# Mutating a minibinder against a bacterial DUF1830 protein

The target was a DUF1830 domain-containing protein from bacteria.

Target sequence: METDEVIALLDKHKYIVESYVLVRELKICLNVGAVHFYPKIRIKIWKSSVNSREPFHFTVSHNVHTPTQFGPYYPSVAQAVTESQAIHSAISAITTFLVSAINEGHEPSDDWLVPNEDF

Starting minibinder sequence: SVVELLRRAQRLLREGKDPELKAVLARIKNIYNRKPFDGKRTAEEDAEIQRELLAVKRELERRQ

Predicted complex (target, then binder):
Amino acid sequence: METDEVIALLDKHKYIVESYVLVRELKICLNVGAVHFYPKIRIKIWKSSVNSREPFHFTVSHNVHTPTQFGPYYPSVAQAVTESQAIHSAISAITTFLVSAINEGHEPSDDWLVPNEDF
Amino acid sequence: SVVELLRRAQRLLREGKDPELKAVLARIKNIYNRKPFDGKRTAEEDAEIQRELLAVKRELERRQ
Repeated sequence: METDEVIALLDKHKYIVESYVLVRELKICLNVGAVHFYPKIRIKIWKSSVNSREPFHFTVSHNVHTPTQFGPYYPSVAQAVTESQAIHSAISAITTFLVSAINEGHEPSDDWLVPNEDF
Repeated sequence: SVVELLRRAQRLLREGKDPELKAVLARIKNIYNRKPFDGKRTAEEDAEIQRELLAVKRELERRQ
């Protein structure tokens, strides 16, 4: 059953007001330019029943917290018009901060990757 | 919003009002630990705001 067929089925149910249907889960290994630092991240892409303009949403397995940040980064924008855009935004939510910290001369650490309890 | 607080922090830094600046930075840090942004910016935009905040914090620390 295709994702849009599942959403249409759920939209007909009288008690369902909002749904997110999993479209894709990715396991990726990153190279952000630091030797011996190849973090592995999972990304989930969801399609929403409630935002027809930006129906794709992402969640990431980790929130990044480097020395260049006041706290862990919780993505401010997690929706997108297309699946491709959602994937790019999910990757950017991690790599933007990792690259910035490495470029400022900080030594990479697995502690920069904080598990997302809501993944 | 975090942008409004950043502009207030930058203004307080220029005015030399260090106790008020410390209070604003503490408020910003508490927001980051919970929900740091208002949901309207890309990761790249949020990273720039954090760099500006760290610049303010570093200058305050240098002056002490």

All structures and binding effects described here were predicted by computation, and none was measured at the bench.

## 1. G39S+Q50Y

The first candidate, G39S+Q50Y, was predicted to bind worse than the starting design, which remained the parent sequence. Binder Q50, on helix 3, had rested against target Q69 and hydrogen-bonded to the backbone of target F70, while loop residue G39 only grazed target S76 and V77. The mutant could not be placed reliably on the target. Replacing the amide with a bulky ring seemed the likelier cause, though the two mutations were not separated.

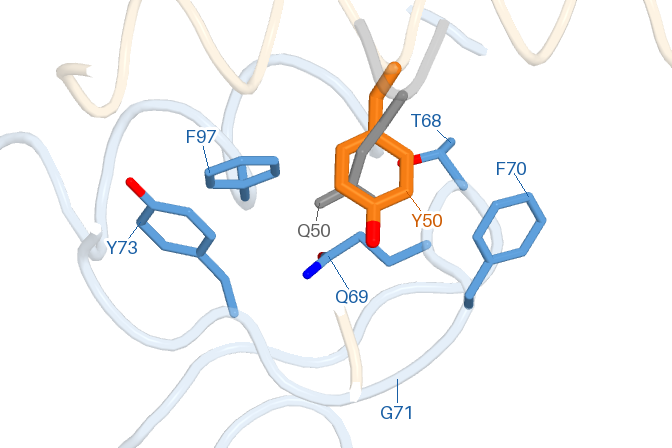
Q50Y, with the old side chain in gray, the new one in orange, and target residues including Q69, F70 and Y73 in blue. The close-ups each come from a single predicted structure, whose polar contacts are dashed; the text counts only contacts that most of the models share.

## 2. F37L

F37L left predicted binding about the same and was not kept. Phenylalanine and leucine at this binder loop position each made only glancing contact with target S76, so neither hydrophobic side chain appeared to contribute much.

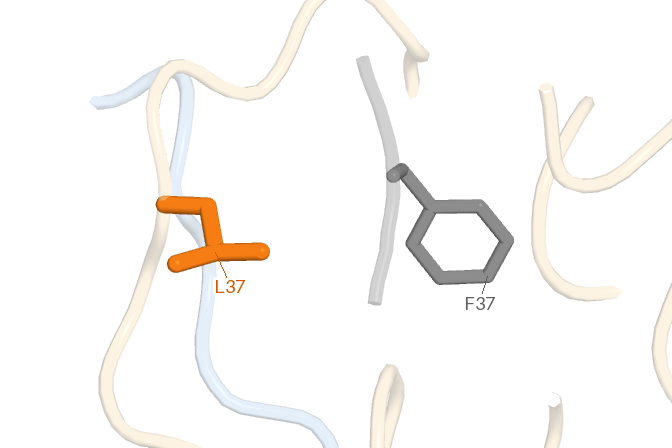
F37L, with the old binder laid onto the new pose and no target residue close enough to draw.

## 3. E44R+Q50R

E44R+Q50R came out behind in the prediction and was dropped. On binder helix 3, E44 had only skimmed target S92 and T96, whereas Q50 held the hydrogen bond to the target's F70 backbone. With both arginines present, no dependable binding mode emerged. Arginine can donate hydrogen bonds, but its length and charge may have suited position 50 poorly.

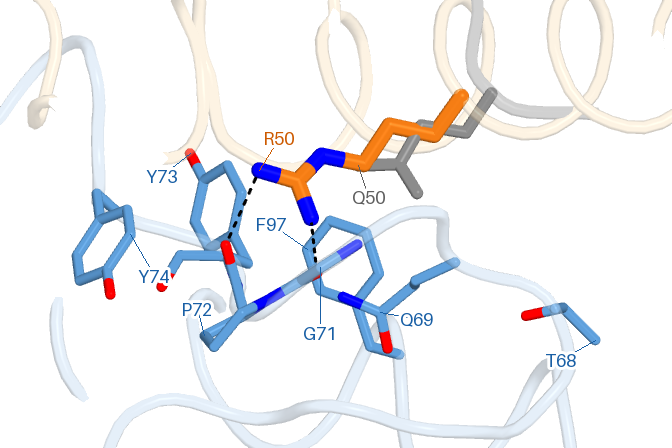
Q50R, shown with target residues including Q69, G71, Y73 and F97.

## 4. Q50K

Q50K alone made the modelled interaction weaker, and the parent sequence stood. Where the binder's glutamine had engaged target Q69 and the F70 backbone, the lysine variant had no well-defined position on the target. This candidate isolated position 50, suggesting that the site called for the geometry of a neutral amide, which a flexible, charged amine could not supply.

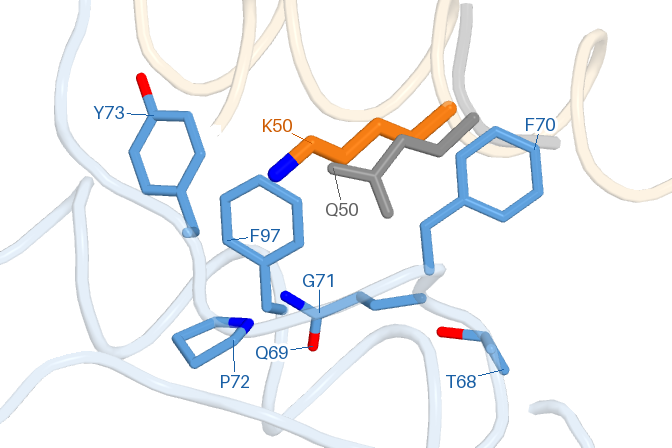
Q50K beside target T68 through Y73 and F97.

## 5. Q50K+L53I

Q50K+L53I gave a predicted loss and was set aside. Binder L53, about a helical turn from Q50, had leaned on target F70, but the mutant's placement was too uncertain to assign new contacts. The lysine was already unfavorable by itself, so all that could be said of isoleucine was that it did not rescue the complex.

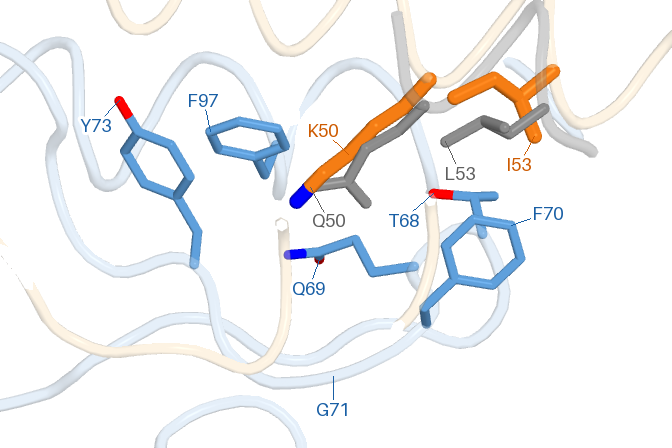
Q50K+L53I, with target residues including T68, Q69 and F70.

## 6. F37Q+D38P

F37Q+D38P was predicted to bind better and became the parent sequence. In the binder loop, F37 had merely brushed target S76; Q37 now lay against target Y74 and formed a backbone-to-backbone hydrogen bond with it. P38 lightly touched target S76, where D38 had had no lasting contact.

The effects spread along the binder. K35 gained a hydrogen bond to target N116, and the backbones of R41 and A43 bonded to target S76 and Y73 respectively, while binder D46 lost its hydrogen bonds to those same residues. Proline restricts the backbone and may have helped settle the loop, but neither mutation could be credited alone.

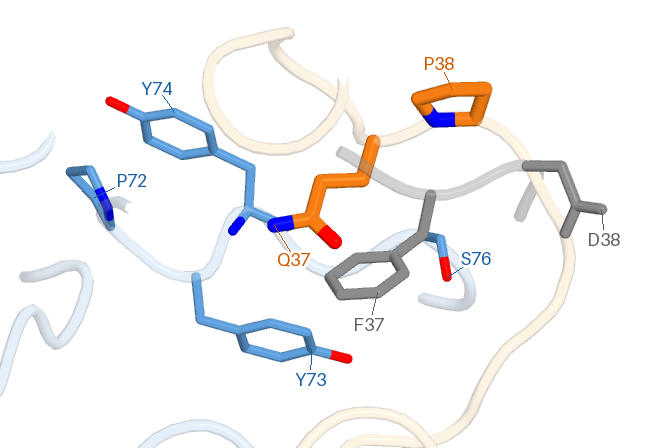
F37Q+D38P beside target P72, Y73, Y74 and S76.

## 7. K40R

With K40R the modelled interaction got stronger, and the mutation was carried forward. The binder's loop lysine had rested on target V77; arginine kept that contact and added a salt bridge to target E54. Since both residues are positive, the advantage probably came from arginine's longer reach and its flat guanidinium group, which pairs well with a carboxylate. Elsewhere, binder Q37 gained contact with target S76, and the binder's A43 backbone lost its bond to target Y73.

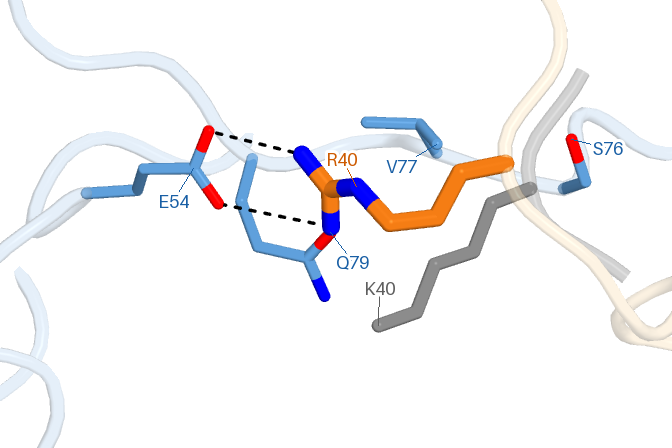
K40R, with target E54, S76, V77 and Q79.

## 8. D18G+V24I+I28M

D18G+V24I+I28M came out ahead in the prediction, and all three helix 2 mutations entered the parent sequence. Binder positions 18 and 24 had no persistent target contact before or after, and M28 lost the faint contact I28 had made with target F70. Backbone hydrogen bonds from binder Q37 to target Y74 and from binder A43 to target Y73 were seen again, while binder K29 and Q37 drew away from target F70 and S76 respectively. These contacts did not clearly explain the gain.

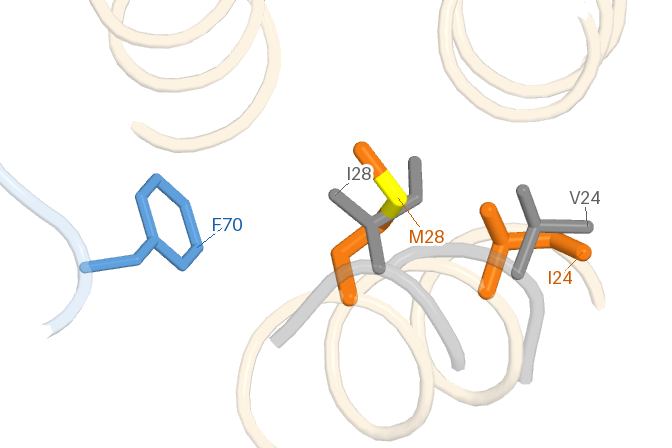
V24I+I28M, shown with target F70.

## 9. Y32L+R40T+D46V

Y32L+R40T+D46V was predicted to bind far more weakly and was discarded. Binder Y32, on helix 2, had lain against target F70, whereas leucine only grazed target P72. Binder T40 lost the salt bridge to target E54 and scarcely reached S76 and V77, and binder Q37 lost its packing against target Y74.

Some packing was added: binder V46 kept the contact with target Y73 and, along with A43, reached target F97, while binder K29 returned to target F70. This apparently could not make up for the missing aromatic contact and ion pair, though each mutation's share was unresolved.

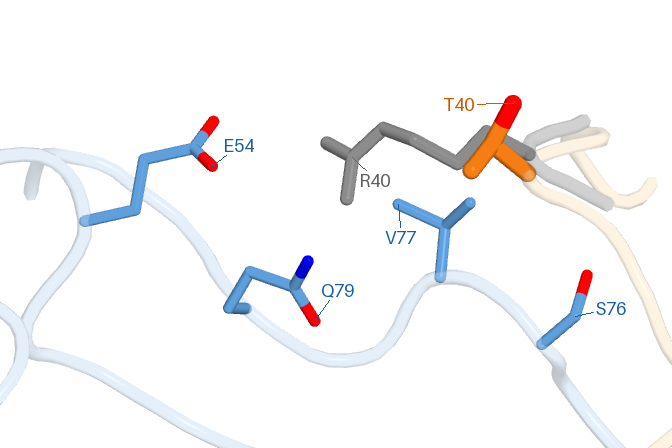
R40T, with target E54, S76, V77 and Q79.

## 10. R27Q+L53A

R27Q+L53A brought a predicted gain and was adopted as the parent sequence. Binder position 27 stayed out of the interface. A53 still met target F70, as leucine had, and M28 and K29 on binder helix 2 now closed against that residue too. The smaller side chain may have let the ring sit more snugly between the helices, although an indirect effect of R27Q could not be excluded.

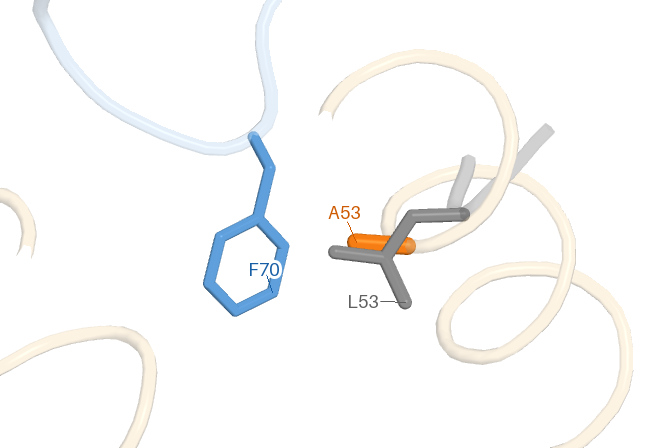
L53A beside target F70.

## 11. K35A+A53I

K35A+A53I fell far behind in the prediction and was not retained. Binder loop residue K35 had lain along target Y74, hydrogen-bonded to N116 and formed a salt bridge with D118; alanine preserved only the Y74 contact. Binder I53 still touched target F70, but M28 no longer did. Removing the charged amine and crowding the ring with a branched side chain were both plausible causes.

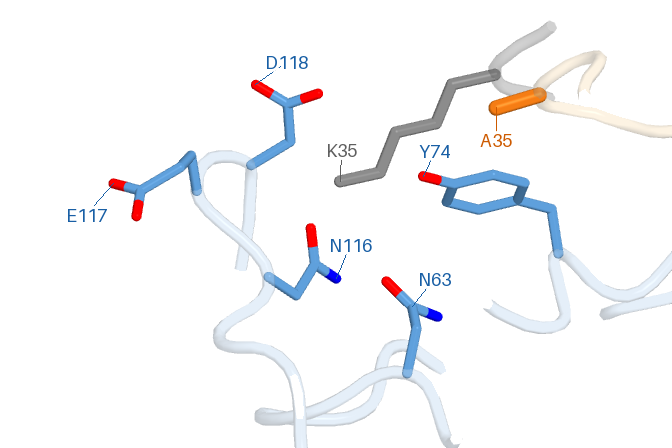
K35A, with target residues including Y74, N116 and D118.

## 12. R40Q+E44N

R40Q+E44N made the modelled interaction much weaker, leaving the parent sequence unchanged. Binder Q40 gave up the salt bridge to target E54 and only skimmed S76 and V77. Binder N44 turned a marginal contact into a hydrogen bond with target T96, but K35 lost its bond to target N116 and A43 its contact with target S92. As in candidate 9, a neutral residue at position 40 accompanied a large loss, which pointed to the ion pair.

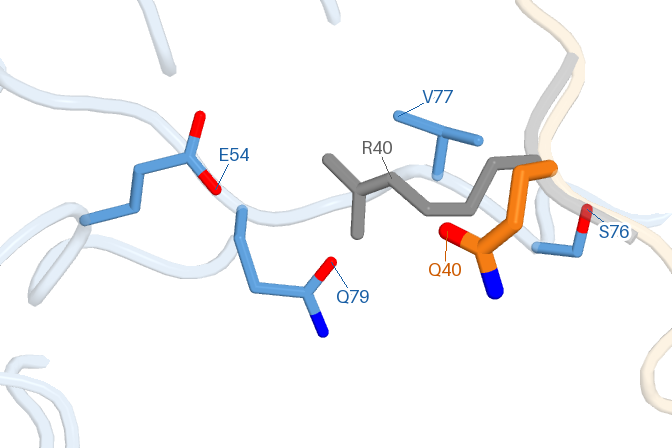
R40Q, with target E54, S76, V77 and Q79.

## 13. Y32L+Q50P

Y32L+Q50P produced a large predicted loss and was dropped. Binder Y32 and Q50 had both held target F70, with Q50 also touching Q69, and without them no trustworthy complex was obtained. Proline cannot reproduce glutamine's side-chain hydrogen bond and tends to disrupt a helix, which probably compounded the removal of the tyrosine ring.

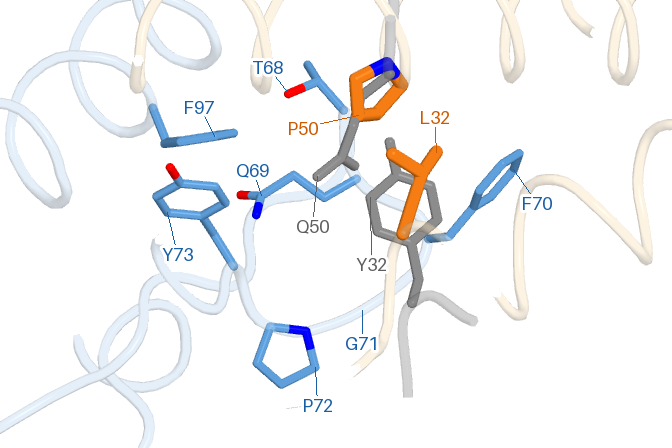
Y32L+Q50P, shown with target T68 through Y73 and F97.

## 14. E52Q+L60F

E52Q+L60F was predicted to bind more tightly, and both mutations joined the parent sequence. Neither position on binder helix 3 made sustained contact with the target before or after, and binder K35 lost its hydrogen bond to target N116. The contacts therefore offered no explanation, though they suggested that this bond was dispensable.

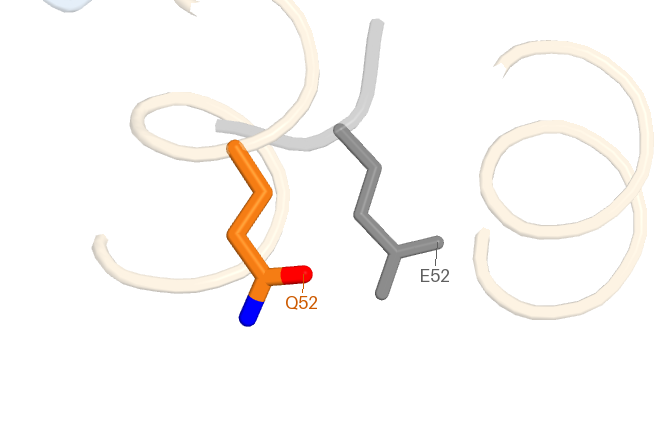
E52Q, with no target residue near enough to be drawn.

## 15. P36I+R51N

P36I+R51N came out roughly level in the prediction and was not carried forward. Binder P36 had brushed target Y74 and P75, while isoleucine made no lasting contact. On binder helix 3, R51 had lain against target E104 in a salt bridge; asparagine hydrogen-bonded to target S100 instead. Binder Q37 also gained contact with target P75 but lost its bond to the Y74 backbone. These exchanges may have offset one another.

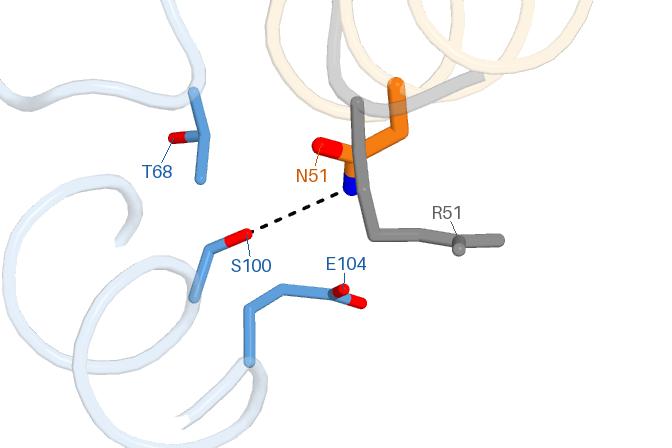
R51N, with target T68, S100 and E104.

## 16. T42W+Q50H+A53F

T42W+Q50H+A53F was predicted to bind far worse and was rejected. Binder loop residue T42 had only grazed target Y73, but Q50 and A53 both sat against target F70. The mutant had no reliable docking arrangement. Histidine may have missed glutamine's hydrogen bond while phenylalanine crowded the target ring, and a cost from the tryptophan could not be ruled out.

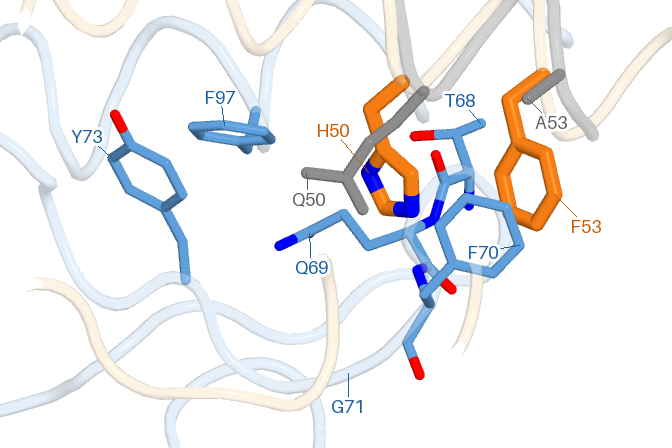
Q50H+A53F, with the variant laid onto the earlier design's pose beside target residues including Q69, F70 and Y73.

## 17. Y32I+Q37K+D46I

With Y32I+Q37K+D46I the modelled interaction got much weaker, so the parent sequence was kept. Binder Y32 had contacted target F70, Q37 had engaged target Y74 and S76, and D46 was by then hydrogen-bonded to target Y73 again. The mutant's placement was too doubtful to read contacts from. Losing an aromatic ring and altering the polar side chains together probably disturbed too much of the interface.

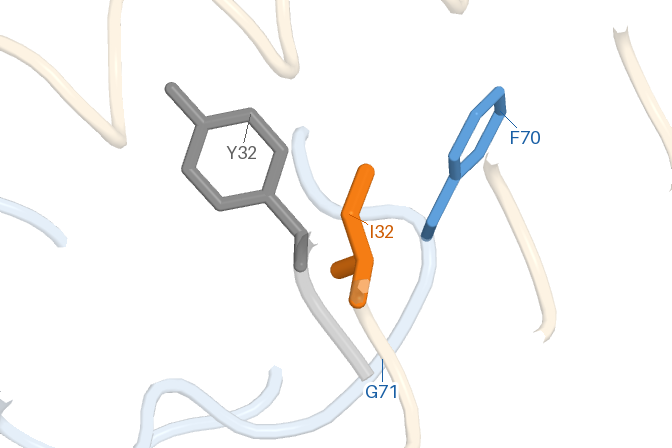
Y32I beside target F70 and G71.

## The final design

Candidate 14 was the best overall, with a confidently modelled interface and far better predicted binding than the start. It carried D18G+V24I+R27Q+I28M+F37Q+D38P+K40R+E52Q+L53A+L60F.

Final sequence: SVVELLRRAQRLLREGKGPELKAILAQMKNIYNRKPQPGRRTAEEDAEIQRQALAVKREFERRQ

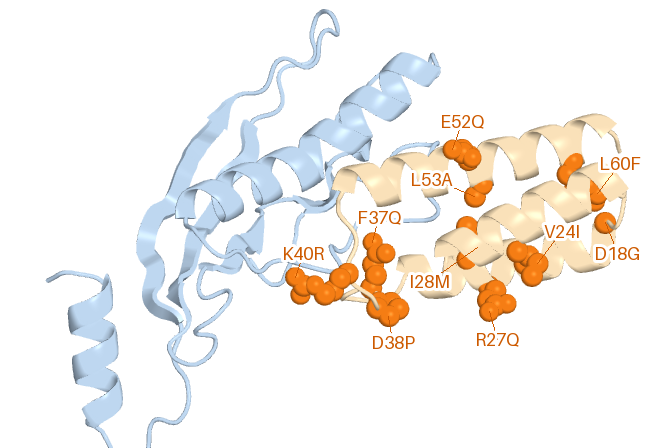
The whole final complex, with the target in pale blue, the binder in pale orange and side chains that differ from the start as orange spheres.

## What the target wanted from a binder

The predictions favored a close fit around target F70, built from binder M28, K29, Y32, Q50, A53 and L54. Glutamine was preferred at position 50, where it hydrogen-bonded to the target backbone: every candidate that replaced it fell behind, although only lysine was tested alone. Tyrosine at 32 and a small residue at 53 also looked preferable, on the evidence of combined mutations.

In the binder loop, the predictions favored long, positive side chains reaching target carboxylates, most clearly R40 with E54 and, less directly, K35 with D118. Binder Q37, introduced with P38, bonded to the backbone of target Y74. On binder helix 3, A43 and D46 met target Y73 and A47 met target F97, while the salt bridge from R51 to target E104 appeared exchangeable.

The changes to avoid, by these predictions, were replacing binder Q50, removing the charge at 35 or 40, adding bulk at 53, and putting aliphatic residues at 32 or 46, with the caution that most of these were seen only in combination.